Biochemist: The target is thiamine-phosphate synthase from Eubacteriales.

Target sequence: MKTARERFALYAVTDRVRARSSGELLAQVAAAIRGGAGIVQLREKELPFGEFLREAEEFVALCRSLGALSIINDNVEIARLTGADGVHVGQEDMAAARARELLGPGRLIGVSAHTVEEARAAYEMGADYLGTGAAFVTGTKADAKPIERGTIRAITSAVPIPVVAIGGITAANLPELRSLGLAGAAVASAIFASDDPEAAARALLPICQSL

Starting minibinder sequence: SDPFAGLSEEEVEAFREFYRAASATGDPREQARLGRELVREILRINKEAGVAPEEANERAQKLARIYFALQ

Structure prediction before any mutation:
């Protein structure tokens, strides 16, 4: 599948830290897209399947109406049921291959990859883009080390598909990721924990575009 | 193994009805619509039967997975 590299510049990932409902979360999604996010990933870890399906249906419609690509985290059934533009999956066995089988050749499959070997394997299995990280210290797994910049550069050199950095990214630290071959950045809390997600996205976008 | 193990007769019949309709169309958008209707029907059946919401949602997700695996 071909998707313009420019769409990966600002990749928003939802985070329920501030939103109290699907409606509030989707308002933040719309704001992120108005601020320049070209791709949004819907990430829900706690919602019952039926509620996640209803939210994802609205999410996909919203992204389409505003011209952003919709990605569902992990749940290929939800992506297939809603017509999402793709899924993002981790390193669990067969996740990318299973996603491709269910979604077909026309949908995006993103894969988390943190080593050159993982990146090459994901590409060979049909990934359309990679996420790699954590780029910076993240708060919840306090002892996890950030991925080395040299490893990011090795990953972006090893595959021909877009690679976005993820994990701990803010407007303040994002410039440190320049010249590593990244297509952009995946940003969660810097947008979704903000009082003003549109302004947060707008501040991030030109930095993402200069990576 | 039996993909319908632990499901009621009503749930199995609902699955078969929606799956048959989905198999008759070649339109992926219609297959997705029918799949969403199946999920809603499974949740309704379990709610009326007094099944706990967590269990009902696990069943609906399992059936959605089977629905697409058989397509």
């Amino acid at each position: 599948m071909k998707t313009a590299r420019e769409r990966f510049a600002l990749y928003a990932v939802t985070d329920r830290v501030r939103a109290r409902s699907s409606g509030e979360l989707l308002a933040q999604v719309a704001a992120a897209i108005r601020g320049g996010a070209g791709i949004v990933q819907l990430r829900e870890k706690e919602l019952p399947f039926g509620e996640f399906l209803r939210e994802a249906e609205e999410f996909v419609a919203l992204c389409r109406s505003l011209g952003a690509l919709s990605i569902i985290n992990d749940n290929v059934e939800i992506a297939r049921l809603t017509g999402a533009d793709g899924v993002h999956v981790g390193q669990e066995d067969m996740a990318a291959a299973r996603a491709r089988e269910l979604l077909g050749p026309g949908r995006l499959i993103g894969v988390s990859a943190h080593t050159v070997e993982e990146a090459r394997a994901a590409y060979e299995m049909g990934a359309d883009y990679l996420g790699t990280g954590a780029a910076f210290v993240t708060g919840t797994k306090a002892d996890a080390k950030p991925i080395e910049r040299g490893t990011i550069r090795a990953i972006t050199s090893a595959v021909p598909i877009p690679v976005v950095a993820i994990g701990g990214i803010t407007a303040a630290n994002l410039p440190e990721l320049r010249s590593l071959g990244l297509a952009g950045a995946a940003v969660a809390s810097a947008i979704f924990a903000s009082d003003d997600p549109e302004a947060a996205a707008r501040a991030l976008l030109p930095i993402c575009q200069s990576l | 193994s039996d993909p319908f193990a632990g499901l009621s007769e009503e749930e199995v019949e609902a699955f078969r009805e929606f799956y048959r309709a989905a198999s008759a169309t070649g339109d992926p958008r219609e297959q997705a619509r029918l799949g969403r209707e199946l999920v809603r029907e499974i949740l309704r059946i379990n709610k009326e039967a007094g099944v706990a919401p967590e269990e009902a949602n696990e069943r609906a997700q399992k059936l959605a997975r089977i629905y697409f695996a058989l397509q």

All structures and binding outcomes here are computed predictions, not measurements. What happens in the first step, with tryptophan in place of the binder's Gln61 and asparagine in place of Arg65?

Structural biologist: Predicted binding is much weaker. From the binder's third helix, Gln61 rests against target Phe49 and Arg65 against target Glu77, but the variant has no reliable placement. Either substitution could be responsible. The starting design remains the template, the best design so far.

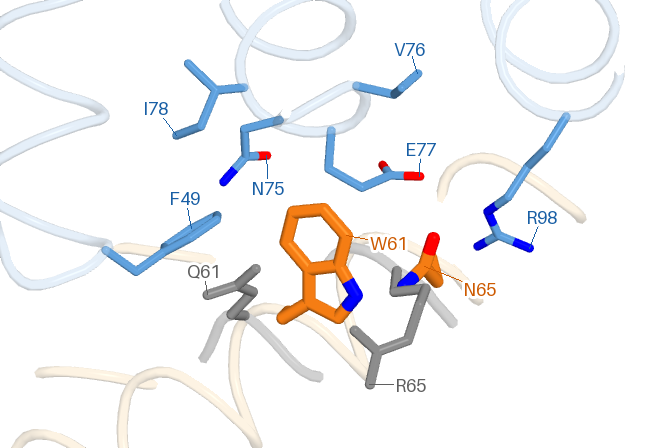
Tryptophan in place of Gln61 and asparagine in place of Arg65 near target Phe49 and Glu77, with old side chains gray, new ones orange and target residues blue. Each close-up shows one of several predicted models, with close polar atoms joined by dashes; some don't hold up in repeat predictions, and the text doesn't count them.

Biochemist: What about valine in place of Ala60?

Structural biologist: Predicted affinity falls sharply. Ala60, in the third helix, only grazes target Phe49, and with valine no convincing complex forms. There may be too little room for a branched side chain, and valine also favors helices less.

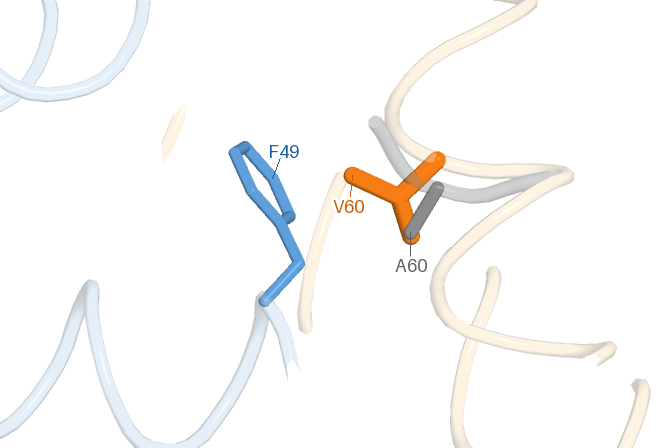
Valine in place of Ala60, overlaid on the template's pose beside target Phe49.

Biochemist: And isoleucine in place of Asn57, leucine in place of Gln61 and tryptophan in place of Phe68?

Structural biologist: Together they are predicted to be strongly deleterious. The binder's Asn57 lies against target Pro48 and hydrogen-bonds to the backbone of target Phe49 and Gly50. Farther along the third helix, Gln61 meets target Phe49, and Phe68 meets target Arg80 and Leu81. The variant's position is uncertain. Isoleucine's side chain cannot make those hydrogen bonds, which is one possible cause.

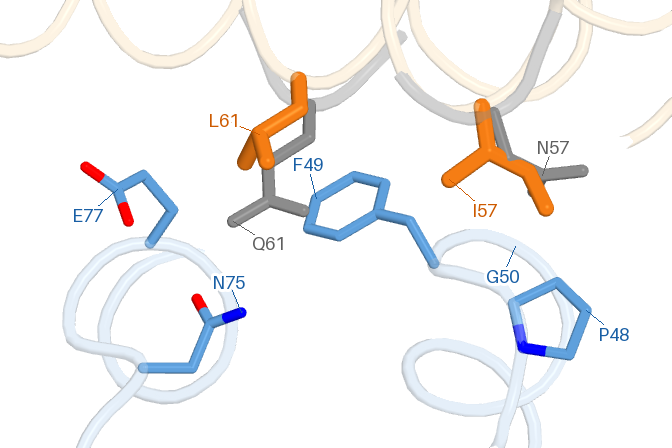
Isoleucine in place of Asn57 and leucine in place of Gln61, overlaid on the template's pose near target Pro48, Phe49 and Gly50.

Biochemist: How about proline in place of Arg36, serine in place of Gln61 and lysine in place of Arg65?

Structural biologist: Predicted binding is far weaker. Arg36, in the second helix, lies against target Leu53, Glu57 and Leu81, forming a salt bridge with Glu57 and a hydrogen bond to the Leu81 backbone. The variant has no dependable pose. Proline would forfeit those bonds and may distort the helix, though the substitutions facing target Phe49 and Glu77 could also matter.

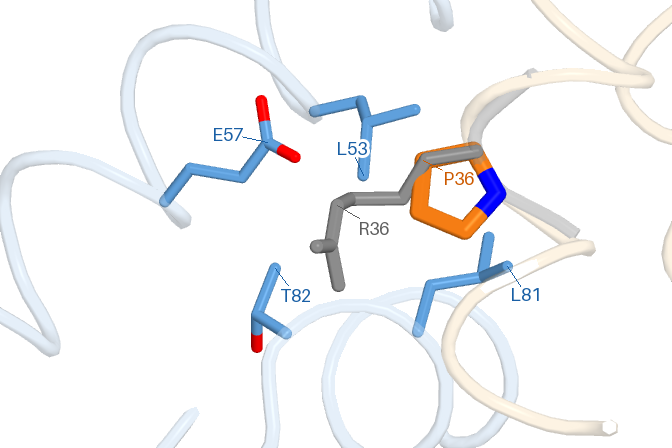
Proline in place of Arg36 near target Leu53, Glu57 and Leu81.

Biochemist: What does glutamate in place of Gln61 do?

Structural biologist: Predicted affinity rises. Glutamate keeps the contact with target Phe49 and adds a hydrogen bond to target Asn75, while binder Ala64 loses contact with target Glu77. A carboxylate is a good partner for asparagine's amide, which may explain the gain. This becomes the template.

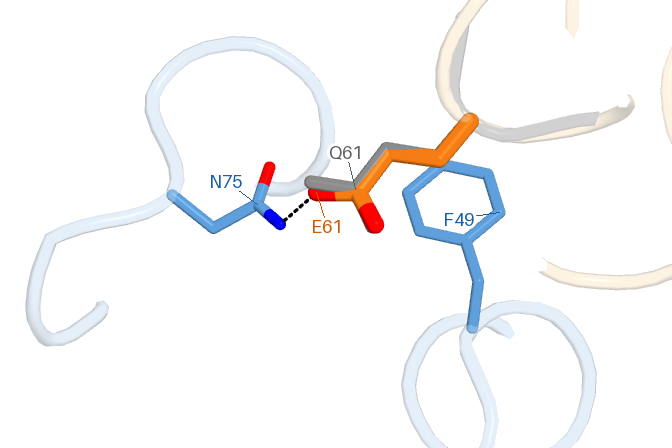
Glutamate in place of Gln61 with target Phe49 and Asn75.

Biochemist: What comes of aspartate in place of Glu17, leucine in place of Phe68 and leucine in place of Ala69?

Structural biologist: Predicted binding is stronger, and all three enter the template. Leu68 touches target Glu77, Arg80 and Leu81, as phenylalanine does in the preceding template. Leu69 reaches target Leu102, where alanine has no lasting contact. Position 17, in the first helix, has no steady partner either way. Added hydrophobic contact is a plausible reason, but no substitution is tested alone.

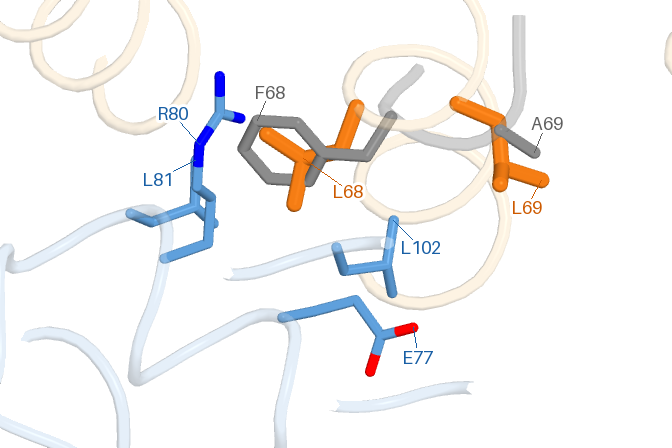
Leucine in place of both Phe68 and Ala69, with target Glu77, Arg80, Leu81 and Leu102.

Biochemist: And threonine in place of Arg36?

Structural biologist: Predicted affinity falls steeply. Threonine only brushes target Leu53, Glu57 and Leu81, and both the salt bridge and the backbone hydrogen bond disappear. This site seems to need arginine's reach and positively charged tip.

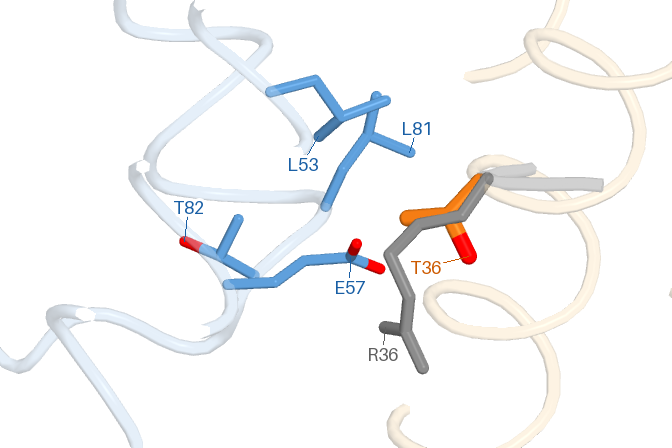
Threonine in place of Arg36 with target Leu53, Glu57 and Leu81.

Biochemist: What about aspartate in place of Val39 with lysine in place of Arg65?

Structural biologist: The pair is predicted to be highly deleterious. In the template, Val39 of the second helix nestles against target Phe49 and Leu53, and Arg65 forms a salt bridge with target Glu77. The variant cannot be placed reliably. Burying a charge against hydrophobic residues is probably costly, although lysine may share the blame.

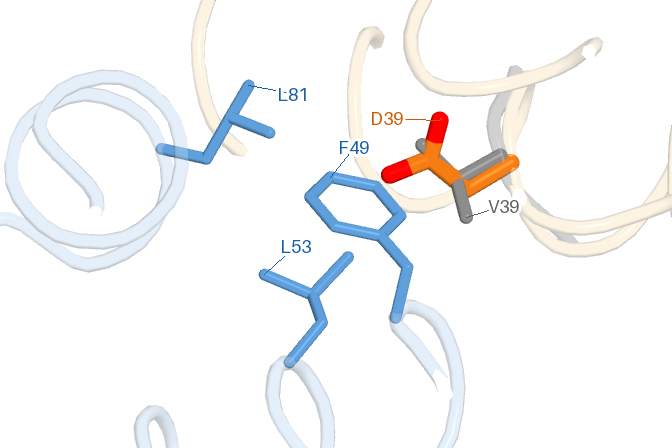
Aspartate in place of Val39, overlaid on the template's pose near target Phe49 and Leu53.

Biochemist: How does leucine in place of Val39 fare alongside tyrosine in place of Leu68?

Structural biologist: Predicted binding is much weaker. No trustworthy complex shows what becomes of Val39's contacts with target Phe49 and Leu53, or Leu68's with target Glu77, Arg80 and Leu81. Both replacements are larger, so crowding is possible, though the earlier phenylalanine shows that a ring can fit at 68.

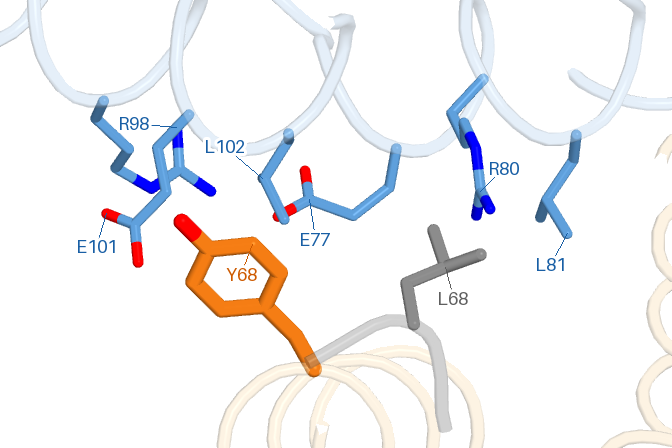
Tyrosine in place of Leu68, overlaid on the template's pose near target Glu77, Arg80 and Leu81.

Biochemist: And phenylalanine in place of Arg36 with tyrosine in place of Asn57?

Structural biologist: There is a large fall in predicted affinity, and the binder's position becomes unclear. These rings are unlikely to reproduce arginine's pairing with target Glu57 or asparagine's hold on the backbone of target Phe49 and Gly50. Their separate effects are unknown.

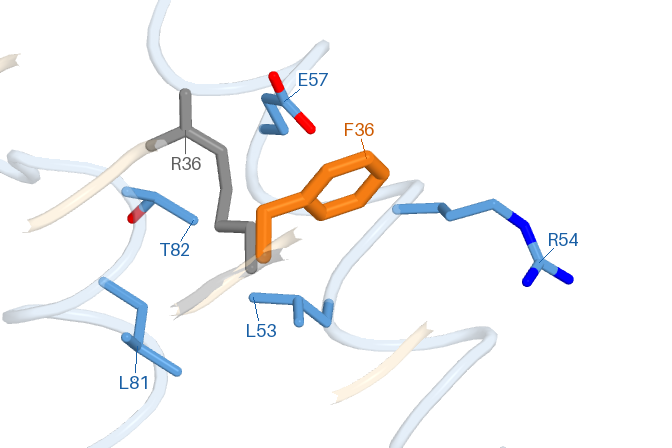
Phenylalanine in place of Arg36, overlaid on the template's pose near target Leu53, Glu57 and Leu81.

Biochemist: What follows from glutamine in place of Arg36 and methionine in place of both Val39 and Ala60?

Structural biologist: This step is predicted to be severely deleterious, with no well-defined complex. Glutamine lacks the charge that pairs with target Glu57, and the methionines add bulk where small side chains meet target Phe49. Any of these could contribute.

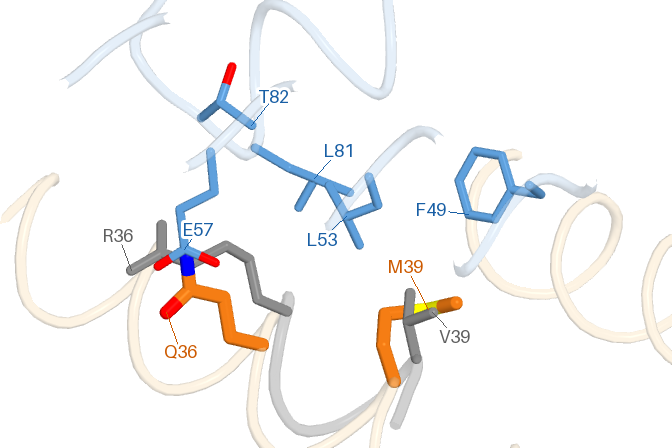
Glutamine in place of Arg36 and methionine in place of Val39, overlaid on the template's pose near target Phe49, Leu53 and Glu57.

Biochemist: What about glycine in place of Ala32?

Structural biologist: Predicted binding is weaker. Ala32, in the second helix, sits against target Leu81, which glycine hardly reaches. Binder Glu61 also ceases to lie near the like charge of target Glu77, but the missing methyl group, or a looser helix, apparently matters more.

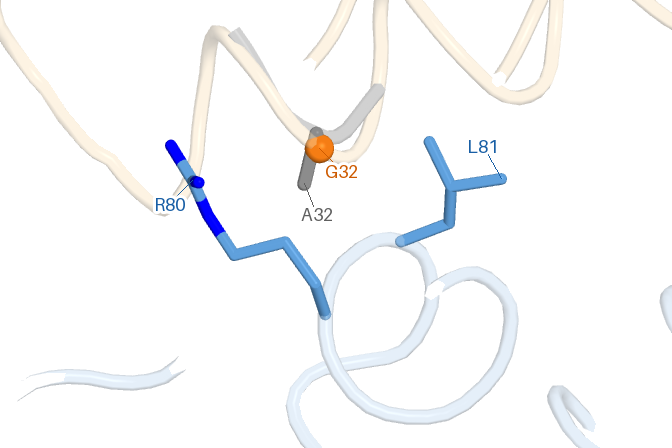
Glycine in place of Ala32 with target Arg80 and Leu81.

Biochemist: And aspartate in place of Gln71?

Structural biologist: Predicted affinity falls a long way. At the binder's C-terminus, glutamine just skims target Arg80, whereas aspartate forms a salt bridge with it. Meanwhile binder Leu68 loses contact with target Leu81. The new pairing may draw the helix end away from more valuable hydrophobic packing.

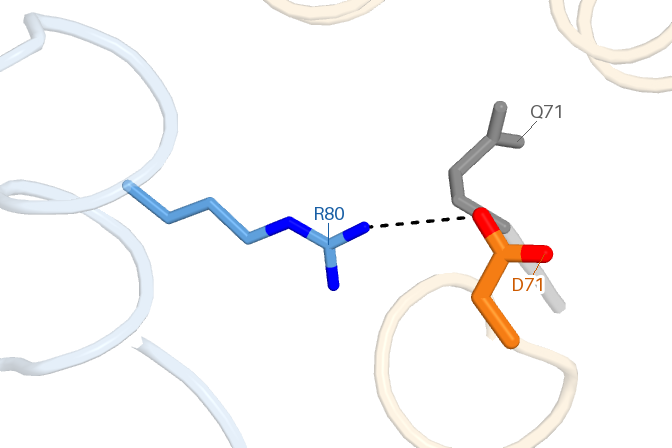
Aspartate in place of Gln71 with target Arg80.

Biochemist: How about lysine in place of Leu43, asparagine in place of Glu61 and phenylalanine in place of Leu68?

Structural biologist: Predicted binding is far weaker, and no pose is convincing. Leu43, in the second helix, lightly touches target Gly50, and lysine brings a charge there. Asparagine may be too short to keep Glu61's contacts with target Phe49 and Asn75. Phenylalanine at 68 fits earlier templates, but cannot be cleared here.

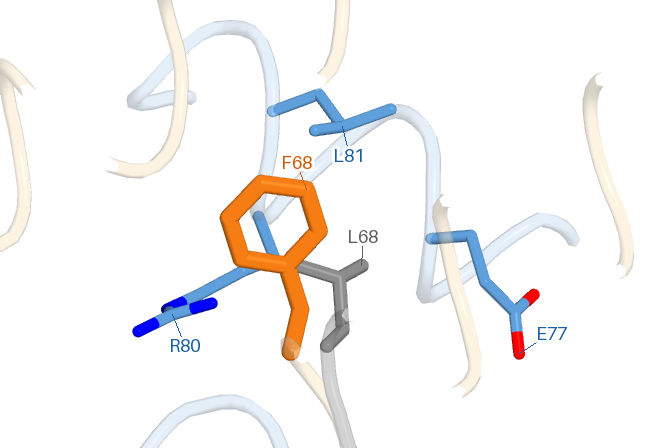
Phenylalanine in place of Leu68, overlaid on the template's pose near target Glu77, Arg80 and Leu81.

Biochemist: What happens with aspartate in place of Pro53 and glutamine in place of Glu61?

Structural biologist: The pair is predicted to be neutral, so the template stays. Position 53, early in the binder's third helix, has no steady partner before or after. Gln61 still meets target Phe49, but hydrogen-bonds to target Glu77 instead of Asn75 and removes a close approach of like charges. That looks like an even trade.

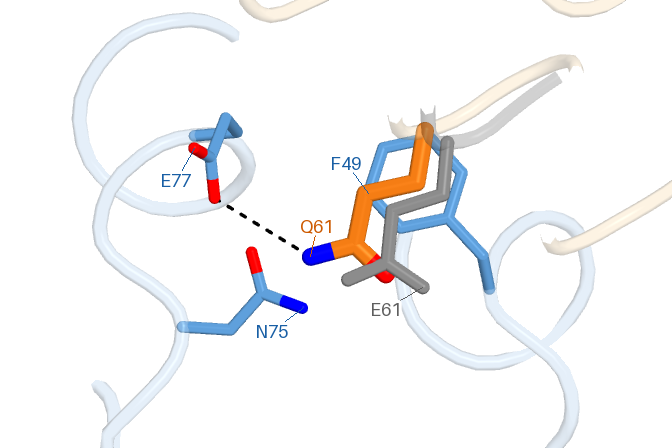
Glutamine in place of Glu61 with target Phe49, Asn75 and Glu77.

Biochemist: And aspartate in place of Asn57 with methionine in place of Gln71?

Structural biologist: Predicted affinity is about the same, and neither is kept. Aspartate preserves the contact with target Pro48 and the bonds to the Phe49 and Gly50 backbone, suggesting that a short hydrogen-bond acceptor is what counts. Methionine gives up the faint contact with target Arg80. Binder Glu61 loses both its bond to target Asn75 and its closeness to target Glu77.

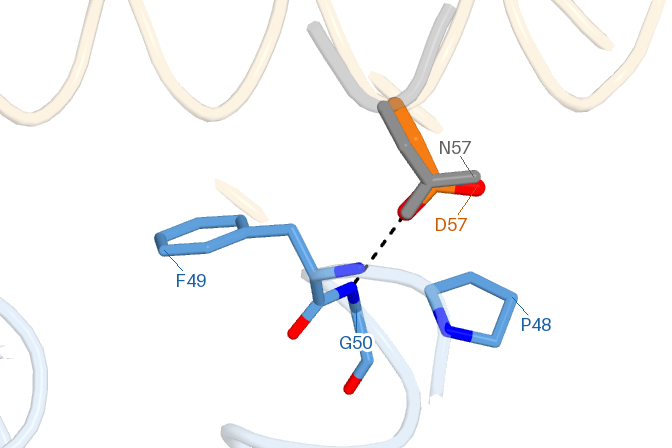
Aspartate in place of Asn57 with target Pro48, Phe49 and Gly50.

Biochemist: What about tyrosine in place of Arg40 and glutamate in place of Pro53?

Structural biologist: They are predicted to be beneficial, and both join the template. Arg40, in the second helix, scarcely reaches target Glu57. Tyrosine hydrogen-bonds to it and lies against target Leu53 and Arg54. Binder Glu53 comes near the like charge of target Glu51, where proline has no steady contact. The contacts point toward tyrosine as the reason, but this step does not separate the two.

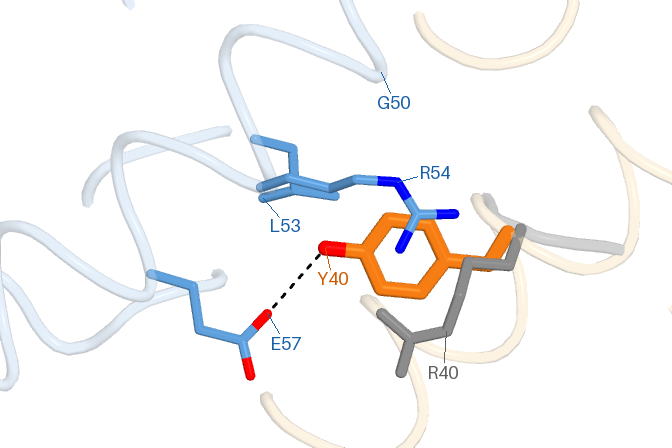
Tyrosine in place of Arg40 with target Leu53, Arg54 and Glu57.

Biochemist: Which design is best overall?

Structural biologist: That one, carrying Asp17, Tyr40, Glu53, Glu61, Leu68 and Leu69. Its predicted binding is much stronger than the starting design's, and its interface is modelled with confidence.

Final sequence: SDPFAGLSEEEVEAFRDFYRAASATGDPREQARLGRELVYEILRINKEAGVAEEEANERAEKLARIYLLLQ

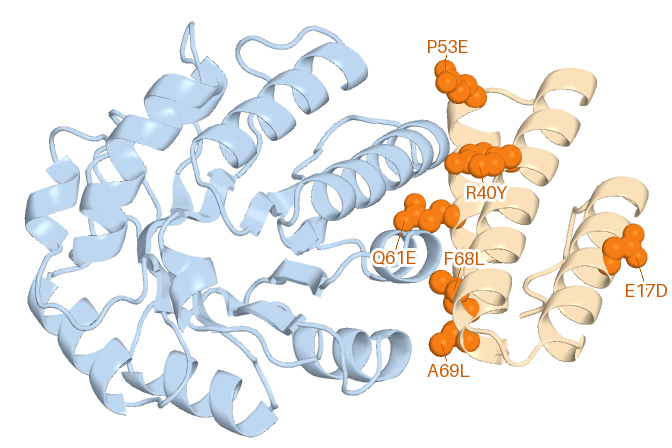
The final complex, with the target pale blue, the binder pale orange and side chains that differ from the start as orange spheres.

Biochemist: What does this target want from a binder?

Structural biologist: The predictions favor two helices covering the target's hydrophobic Phe49, Leu53 and Leu81, with polar bonds around them. On the binder's second helix, they favor arginine at 36 to reach target Glu57 and the Leu81 backbone, and alanine at 32, both supported by single substitutions. Compact, hydrophobic Val39 and the ring and hydroxyl of Tyr40 are supported only by combined ones.

On the third helix, they favor asparagine or aspartate at 57 for the target's loop backbone, glutamate or perhaps glutamine at 61, and a small alanine at 60. The best design also has Ala64 against target Phe49, Arg65 paired with target Glu77, and Leu68 against target Leu81. Leu69's contact with target Leu102 is not among its steady ones.

The predictions argue against shortening Arg36, stripping the methyl from Ala32, branching at 60 or placing aspartate at 71, where a new salt bridge comes with lost packing. Less certainly, they disfavor charge or extra bulk at 39 and large hydrophobic side chains at 57 and 61.